The starting design was an 89-residue minibinder directed at a HigB family toxin, part of a type II toxin-antitoxin system from an unclassified member of the Rhodospirillaceae. Its fourth and fifth helices and the loop between them lay against a target surface made largely of strands. All structures and outcomes here were computed, with effects on binding inferred from models of the complex rather than measured.

Target sequence: MRVFNTQTLLAYGKDHAGSEQPFRELAKTLRDANWTSFEDVRKAYPPLRSVKGERVIFNVNGNEYRVVAAMDYTRKGVFIKFVGTHAEYDKIGPETVNQY

Starting binder sequence: MTKEELAKIIKSPEDVPEALKKAPKEEAGNVFVFIIRVMLKNNSVEEAYKAFDIAMDALSKLEEEGGYDVNFTSDDHEEGLNLLEEASQ

Structure prediction before any mutation:
């Protein structure tokens, strides 16, 4: 996929103990993937859920962190919209968050 | 580089990566949308779709190789798609 804001993911991982490698693995998985639908994502990397507007929520480091990504499956684009803890994620609207 | 200079060097989709490399990273989204407008004005809708995909690929590679984020958002991406869809009617 054509992934944007990957330095945001990597910086977040460096700032949060024990999460650097899980965030690096997510960034690599997104970049190496060739997903054409949510079903491809679900099979390859079990996200929490799909939401309206072609957004996917990834769990990182077990249930500790959430990443919201906007997906364009036709153009193979991935846009990071949110990175945070489970508790921070519970306070945002995943369909509309635009942190990045 | 000015928009006029960009318009002169972008003759076909294959010119897009060089144009994006010359743009400041903070202008990447603005330059992306402008490239789509130029391709639609001077070329076909089909060539503008090709330029879109080449631009997406070039911007992604610029981030990866440079180790930084460019100023290219999902809003810029959506604006480019809206231009292509309107032209396809």
């Amino acid at each position: 996929m054509r992934v944007f804001n990957t330095q945001t993911l990597l910086a977040y991982g460096k700032d949060h103990a024990g999460s650097e490698q899980p965030f690096r693995e997510l960034a690599k998985t997104l970049r190496d993937a060739n997903w054409t639908s949510f079903e491809d994502v679900r099979k390859a990397y079990p996200p929490l859920r799909s939401v309206k507007g072609e957004r996917v929520i990834f769990n990182v480091n077990g249930n500790e962190y959430r990443v919201v990504a906007a997906m364009d499956y036709t153009r193979k684009g991935v846009f990071i919209k949110f990175v945070g803890t489970h508790a921070e994620y519970d306070k945002i609207g995943p369909e509309t968050v635009n942190q990045y | 580089m000015t928009k006029e200079e960009l318009a002169k060097i972008i003759k076909s989709p294959e010119d897009v990566p060089e144009a994006l490399k010359k743009a400041p990273k903070e202008e990447a989204g603005n330059v992306f949308v402008f490239i789509i407008r130029v391709m639609l004005k001077n070329n076909s809708v089909e060539e503008a779709y090709k330029a879109f995909d080449i631009a997406m690929d070039a911007l992604s590679k610029l981030e990866e190789e440079g180790g930084y984020d460019v100023n290219f958002t999902s809003d810029d991406h959506e604006e480019g798609l809206n231009l292509l869809e309107e032209a396809s009617q």

Along the binder's fourth helix, Met56, Leu59, Ser60 and Glu63 surrounded the target's Phe4, while Tyr49 and Phe52 rested against its Arg75. The binder's Asp53 formed salt bridges with the target's Arg2 and Arg75, Asp57 with Arg2, and Glu64 with Arg31. In the binder's loop, Asp69 hydrogen-bonded to the start of a target helix, Thr6 to Thr8, and Phe72 touched the target's Phe4 and Phe79. From the fifth helix, Ser74 and His77 flanked that same Phe79 and hydrogen-bonded to the target's Lys81 and Asp72, respectively. Each step replaced binder residues in the template, the best design up to that point, and was compared with it.

The first step combined p.Met56Gln, p.His77Tyr and p.Leu81Asp, and the variant was predicted to bind more weakly. Gln56 stayed against the target's Arg2 and Phe4, Tyr77 kept the hydrogen bond to its Asp72, and Asp81 gained a salt bridge with its Arg75. However, the binder's Asp53 lost its own bridge to Arg75, Leu59 left Phe4, and Asp69 lost its bond to the Thr6 backbone. No single replacement could be blamed, and the starting design remained the template.

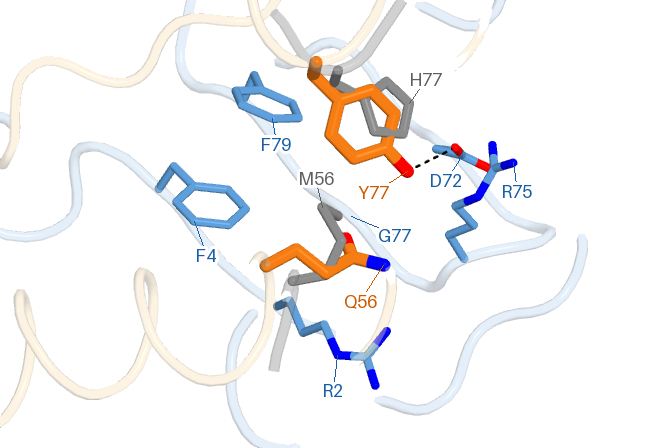
Replacements p.Met56Gln and p.His77Tyr by the target's Arg2, Phe4, Asp72, Arg75, Gly77 and Phe79, with old side chains gray, new ones orange and target residues blue. Here and below, any dashes link polar atoms that lie close in one sampled model; the text follows the consensus of the predictions, so the two can differ.

With p.Phe52Ala, predicted affinity was essentially unchanged. Removing the ring ended this position's contact with the target's Arg75, and Asp53 lost its salt bridge there, but the binder's Met56 shifted from Phe4 to Arg75, perhaps in compensation. The template was retained.

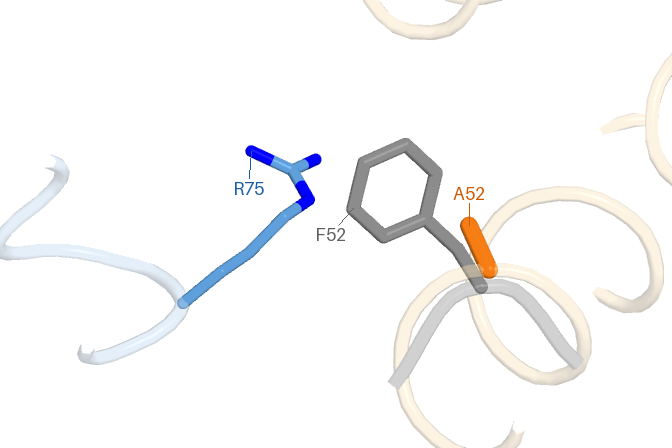
Replacement p.Phe52Ala beside the target's Arg75.

The loop replacement p.Asp69Leu decreased predicted affinity. Aspartate had bonded to the target's backbone from Thr6 to Thr8 and to the Thr8 side chain, whereas leucine only leaned on Asn5. The binder's Glu63 picked up a bond to Thr6, but the Asp53–Arg75 and Leu59–Phe4 contacts lapsed. A bulkier, nonpolar group probably suited this polar helix end poorly.

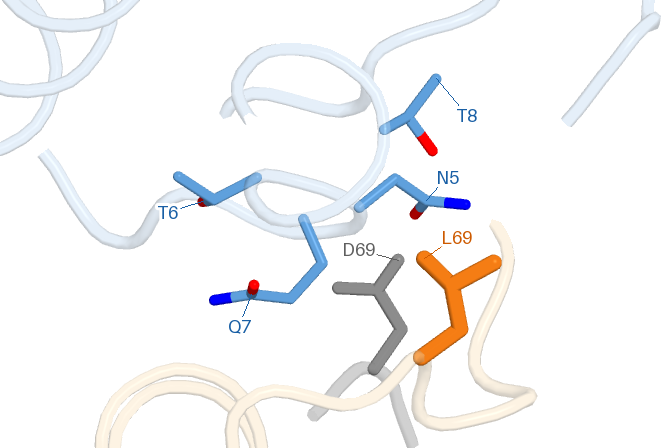
Replacement p.Asp69Leu with the target's Asn5, Thr6, Gln7 and Thr8.

The design carrying p.His77Asn, in the fifth helix, was predicted to bind more tightly. Asparagine preserved the hydrogen bond to the target's Asp72 and the contact with Phe79, without pressing against Asp72 as the histidine ring had. The binder's Met56 also reached Arg75. A compact amide may have supplied the same bond with less crowding, and this variant became the template.

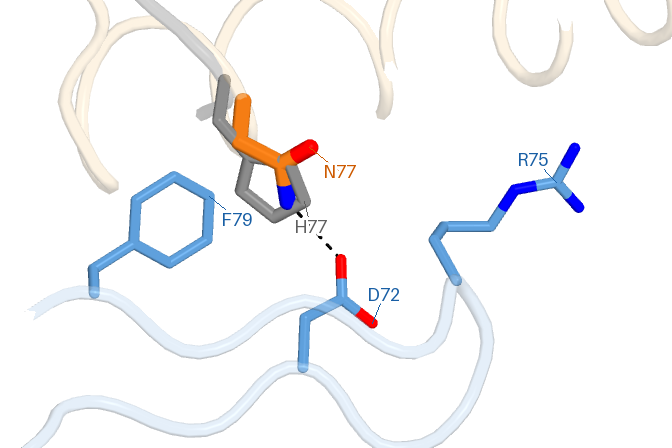
Replacement p.His77Asn near the target's Asp72, Arg75 and Phe79.

Next came p.Ser60Val, and predicted affinity increased. In the template, this serine of the fourth helix touched only the target's Phe4; valine touched Arg2 as well. Its methyl groups plausibly covered the aromatic ring and the arginine's hydrocarbon stem better than a hydroxyl could. The template now carried both Asn77 and Val60.

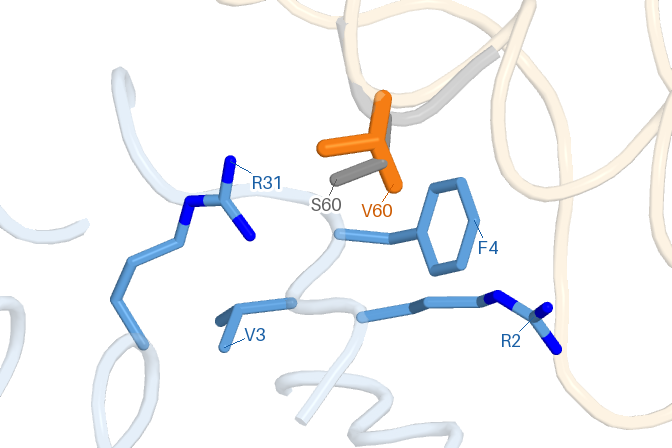
Replacement p.Ser60Val among the target's Arg2, Val3, Phe4 and Arg31.

After p.Asp69Glu, the design was predicted to bind more weakly. Glutamate hydrogen-bonded to the target's Asn5 and Thr8 but no longer to the backbone of Thr6 or Gln7. Since the charge was conserved, the extra length seemed the likelier difficulty, and aspartate stayed.

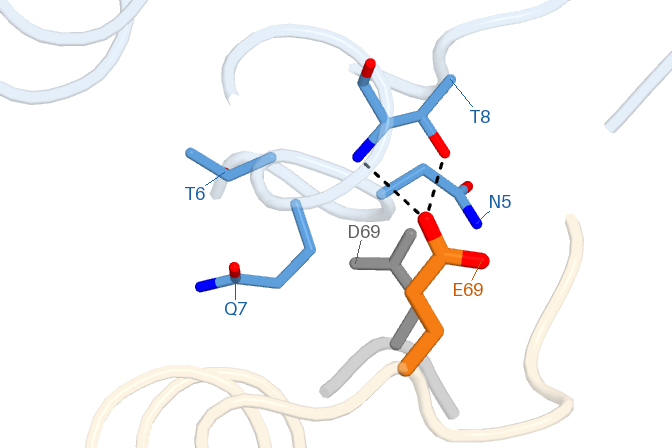
Replacement p.Asp69Glu alongside the target's Asn5, Thr6, Gln7 and Thr8.

Introducing p.Leu59Asp decreased predicted affinity sharply. Leucine had lain against the target's Phe4, and with aspartate the complex could not be modelled reliably. Burying a charge beside an aromatic ring is costly and could also have disturbed the binder's helix, although no new contacts were available to test either idea.

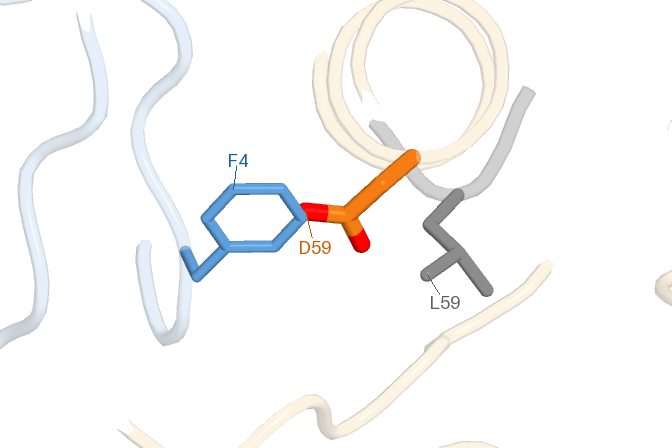
Replacement p.Leu59Asp by the target's Phe4, with the variant overlaid on the earlier design's pose.

For p.Asp57Gln, the prediction was weaker binding. The salt bridge to the target's Arg2 became a neutral hydrogen bond, and a new contact between the binder's Leu81 and the target's Arg75 did not offset the change. This suggested that the negative charge itself mattered opposite Arg2.

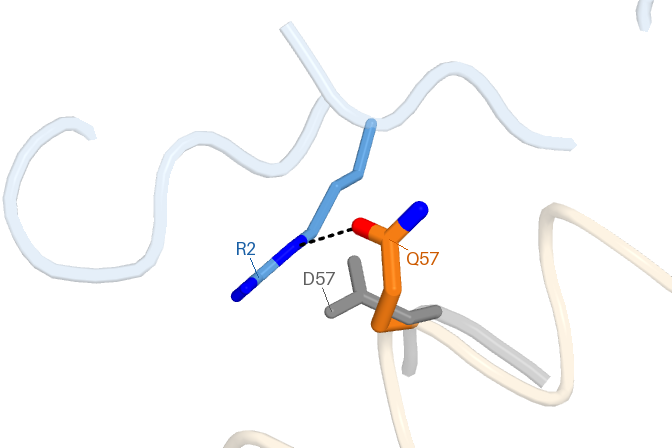
Replacement p.Asp57Gln facing the target's Arg2.

The variant with p.Phe52Leu was predicted to bind much more weakly. Leucine still rested on the target's Arg75, which the binder's Leu81 also reached. These contacts did not explain the drop, particularly as alanine had been tolerated here in an earlier template. Phenylalanine was kept.

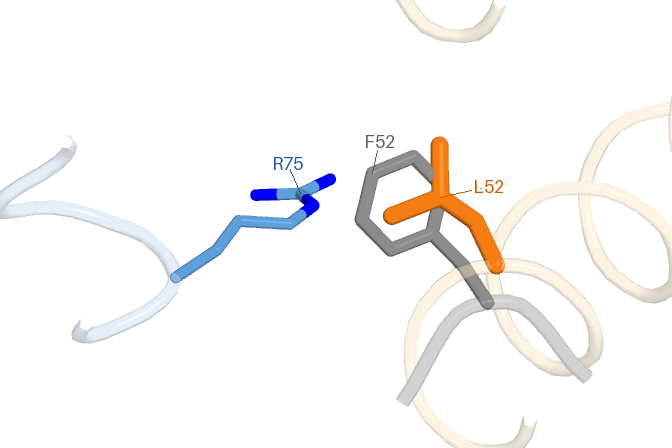
Replacement p.Phe52Leu next to the target's Arg75.

At the following step, p.Met56Asp, predicted affinity decreased steeply. Methionine had spanned the target's Arg2, Phe4 and Arg75, while the aspartate variant gave no dependable binding arrangement. Despite the nearby arginines, the position apparently called for a long nonpolar chain, which a short carboxylate could not imitate.

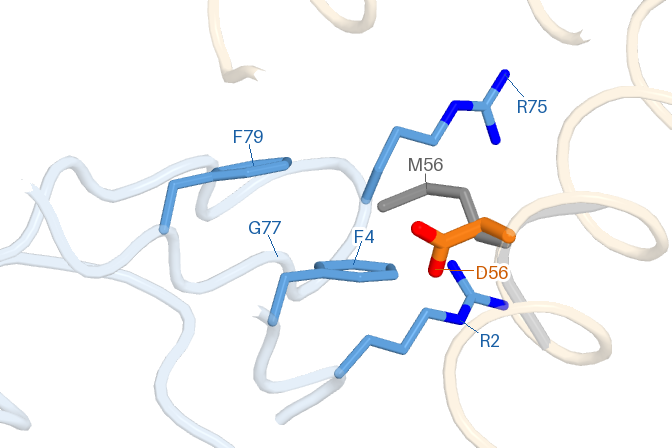
Replacement p.Met56Asp, overlaid on the earlier design's pose, with the target's Arg2, Phe4, Arg75, Gly77 and Phe79.

At the same position, p.Met56Phe was predicted to bind more weakly than the template. The ring kept methionine's partners and added the target's Gly77 and Phe79. Elsewhere, the binder's Val70, Asp75 and Leu81 gained contacts, but its Tyr49 left the target's Arg75 and its Asp53 lost the salt bridge there. The rigid ring may have forced an adjustment that flexible methionine avoided; a broader interface had not meant a better one.

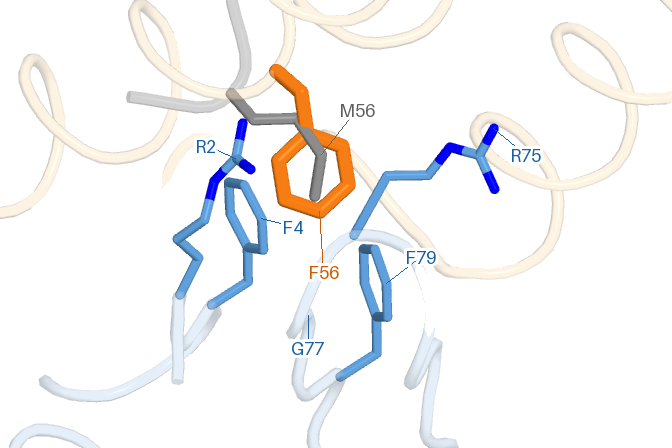
Replacement p.Met56Phe amid the target's Arg2, Phe4, Arg75, Gly77 and Phe79.

Together, p.Met56Ile, p.Glu63Gln and p.Tyr68His decreased predicted affinity. Ile56 touched the target's Arg2 and Phe4 but fell short of Arg75. Gln63 stayed on Phe4, now joined by the binder's Val70, and bonded to the backbone of the target's Val3. His68, like the tyrosine before it, only grazed Gln7. Isoleucine's shorter reach was a possible cause, but it was not tested alone, and none of the three was adopted.

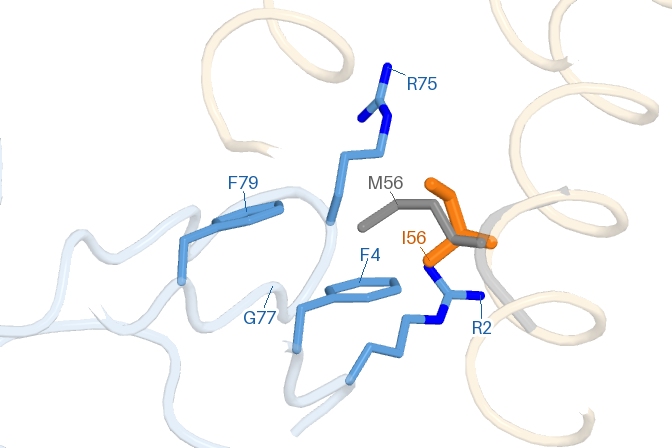
Replacement p.Met56Ile with the target's Arg2, Phe4, Arg75, Gly77 and Phe79.

Replacement p.Asp69Ser left predicted affinity about where it had been. Serine hydrogen-bonded to the target's Asn5 and gave up the whole network with Thr6 to Thr8, while the binder's Leu59 slipped off Phe4. That network was therefore apparently dispensable, and the results with leucine and glutamate more likely reflected a poor fit of larger side chains. The template kept Asp69.

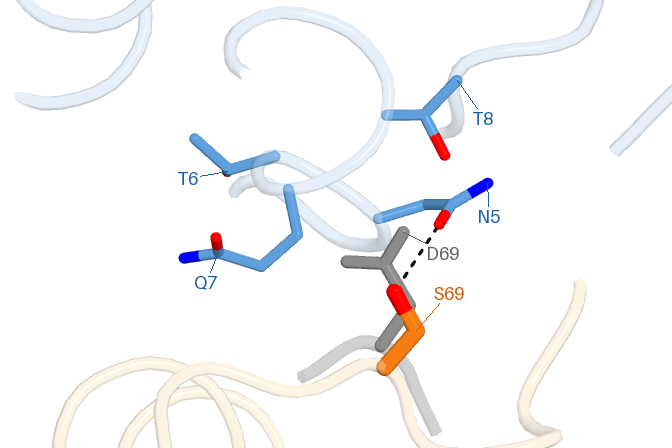
Replacement p.Asp69Ser near the target's Asn5, Thr6, Gln7 and Thr8.

A design combining p.Phe52Asp, p.Asp69His and p.Val70Tyr was predicted to bind more weakly. Asp52 formed a salt bridge with the target's Arg75, and the binder's Asn77 and Leu81 also engaged it, but Tyr49, Met56 and the Asp53 bridge lost their hold on it. His69 merely brushed the target's Asn5, and Tyr70 found no lasting partner. As in the first step, a new bridge to Arg75 came with loss of the old one, though the individual effects could not be separated.

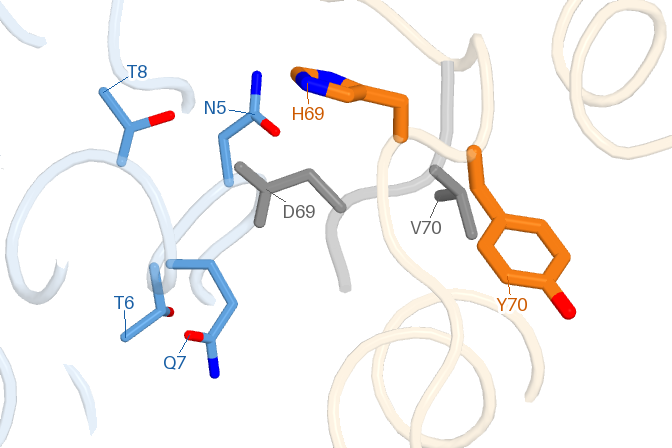
Replacements p.Asp69His and p.Val70Tyr by the target's Asn5, Thr6, Gln7 and Thr8.

With p.Val70Glu, there was a large decrease in predicted affinity. Valine had only skimmed the target's Asn5, and glutamate made no stable contact. The neighboring Asp69, however, lost its contact with Asn5 and its bond to the Thr6 backbone, and Leu59 left Phe4. Serine at position 69 had tolerated similar losses, so the cause may have lain in the loop's own conformation. Valine remained.

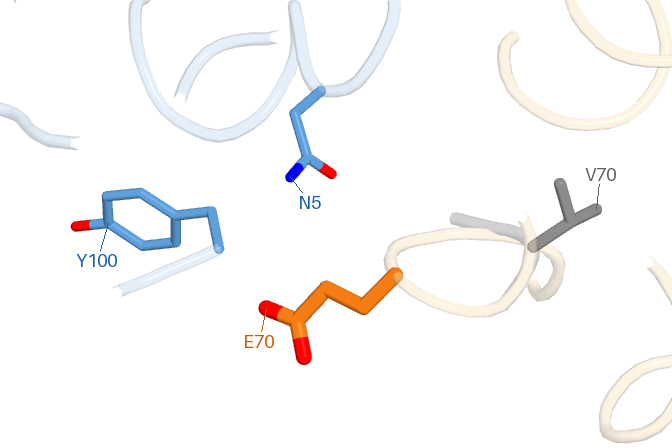
Replacement p.Val70Glu near the target's Asn5 and Tyr100, with the old binder overlaid on the new pose.

The combination of p.Ala7Glu, p.Asn30Gln and p.Glu63Ser was predicted to bind more tightly and became the template. Positions 7 and 30, in the binder's first and third helices, had no persistent target contact before or after. Ser63 gave up glutamate's contact with the target's Phe4, and Leu59 also withdrew from that ring. The contacts thus offered no explanation, and no one replacement could be credited.

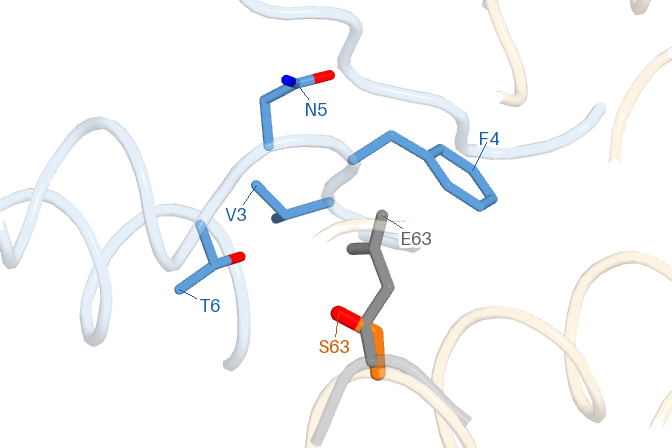
Replacement p.Glu63Ser beside the target's Val3, Phe4, Asn5 and Thr6.

This last template was the best design overall. It carried p.Ala7Glu, p.Asn30Gln, p.Ser60Val, p.Glu63Ser and p.His77Asn, had a confidently modelled interface, and was predicted to bind far more tightly than the starting design.

Final binder sequence: MTKEELEKIIKSPEDVPEALKKAPKEEAGQVFVFIIRVMLKNNSVEEAYKAFDIAMDALVKLSEEGGYDVNFTSDDNEEGLNLLEEASQ

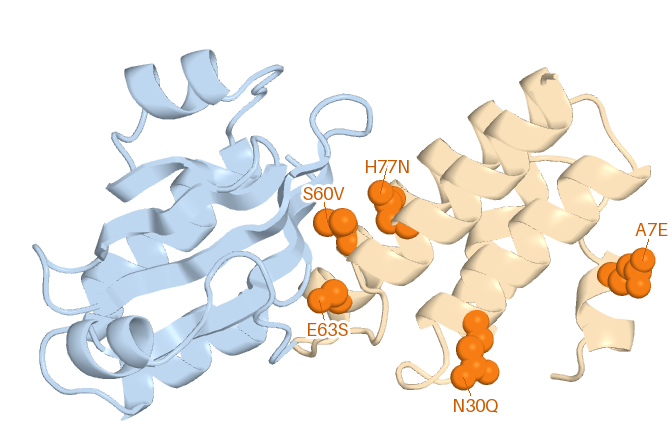
The whole final complex, with the target pale blue, the binder pale orange and side chains that differ from the start as orange spheres.

Overall, the predictions favored nonpolar cover for the target's Phe4 and Phe79, bordered by acidic partners for its arginines. On the binder, that meant flexible methionine at 56, valine at 60 and a negative charge at 57, opposite Arg2. Tyr49, Asp53, Glu64, Phe72 and Ser74 also held the interface throughout the successive templates, but were never varied. A compact hydrogen-bonding residue, asparagine, was preferred at 77 for the target's Asp72, and a short polar one, aspartate or serine, at 69. Position 52 accepted phenylalanine or alanine but not leucine, for reasons that remained unclear. The predictions argued against acidic residues at 56, 59 and 70, an aromatic ring at 56 and larger side chains at 69, and against assuming that more contacts would mean tighter binding.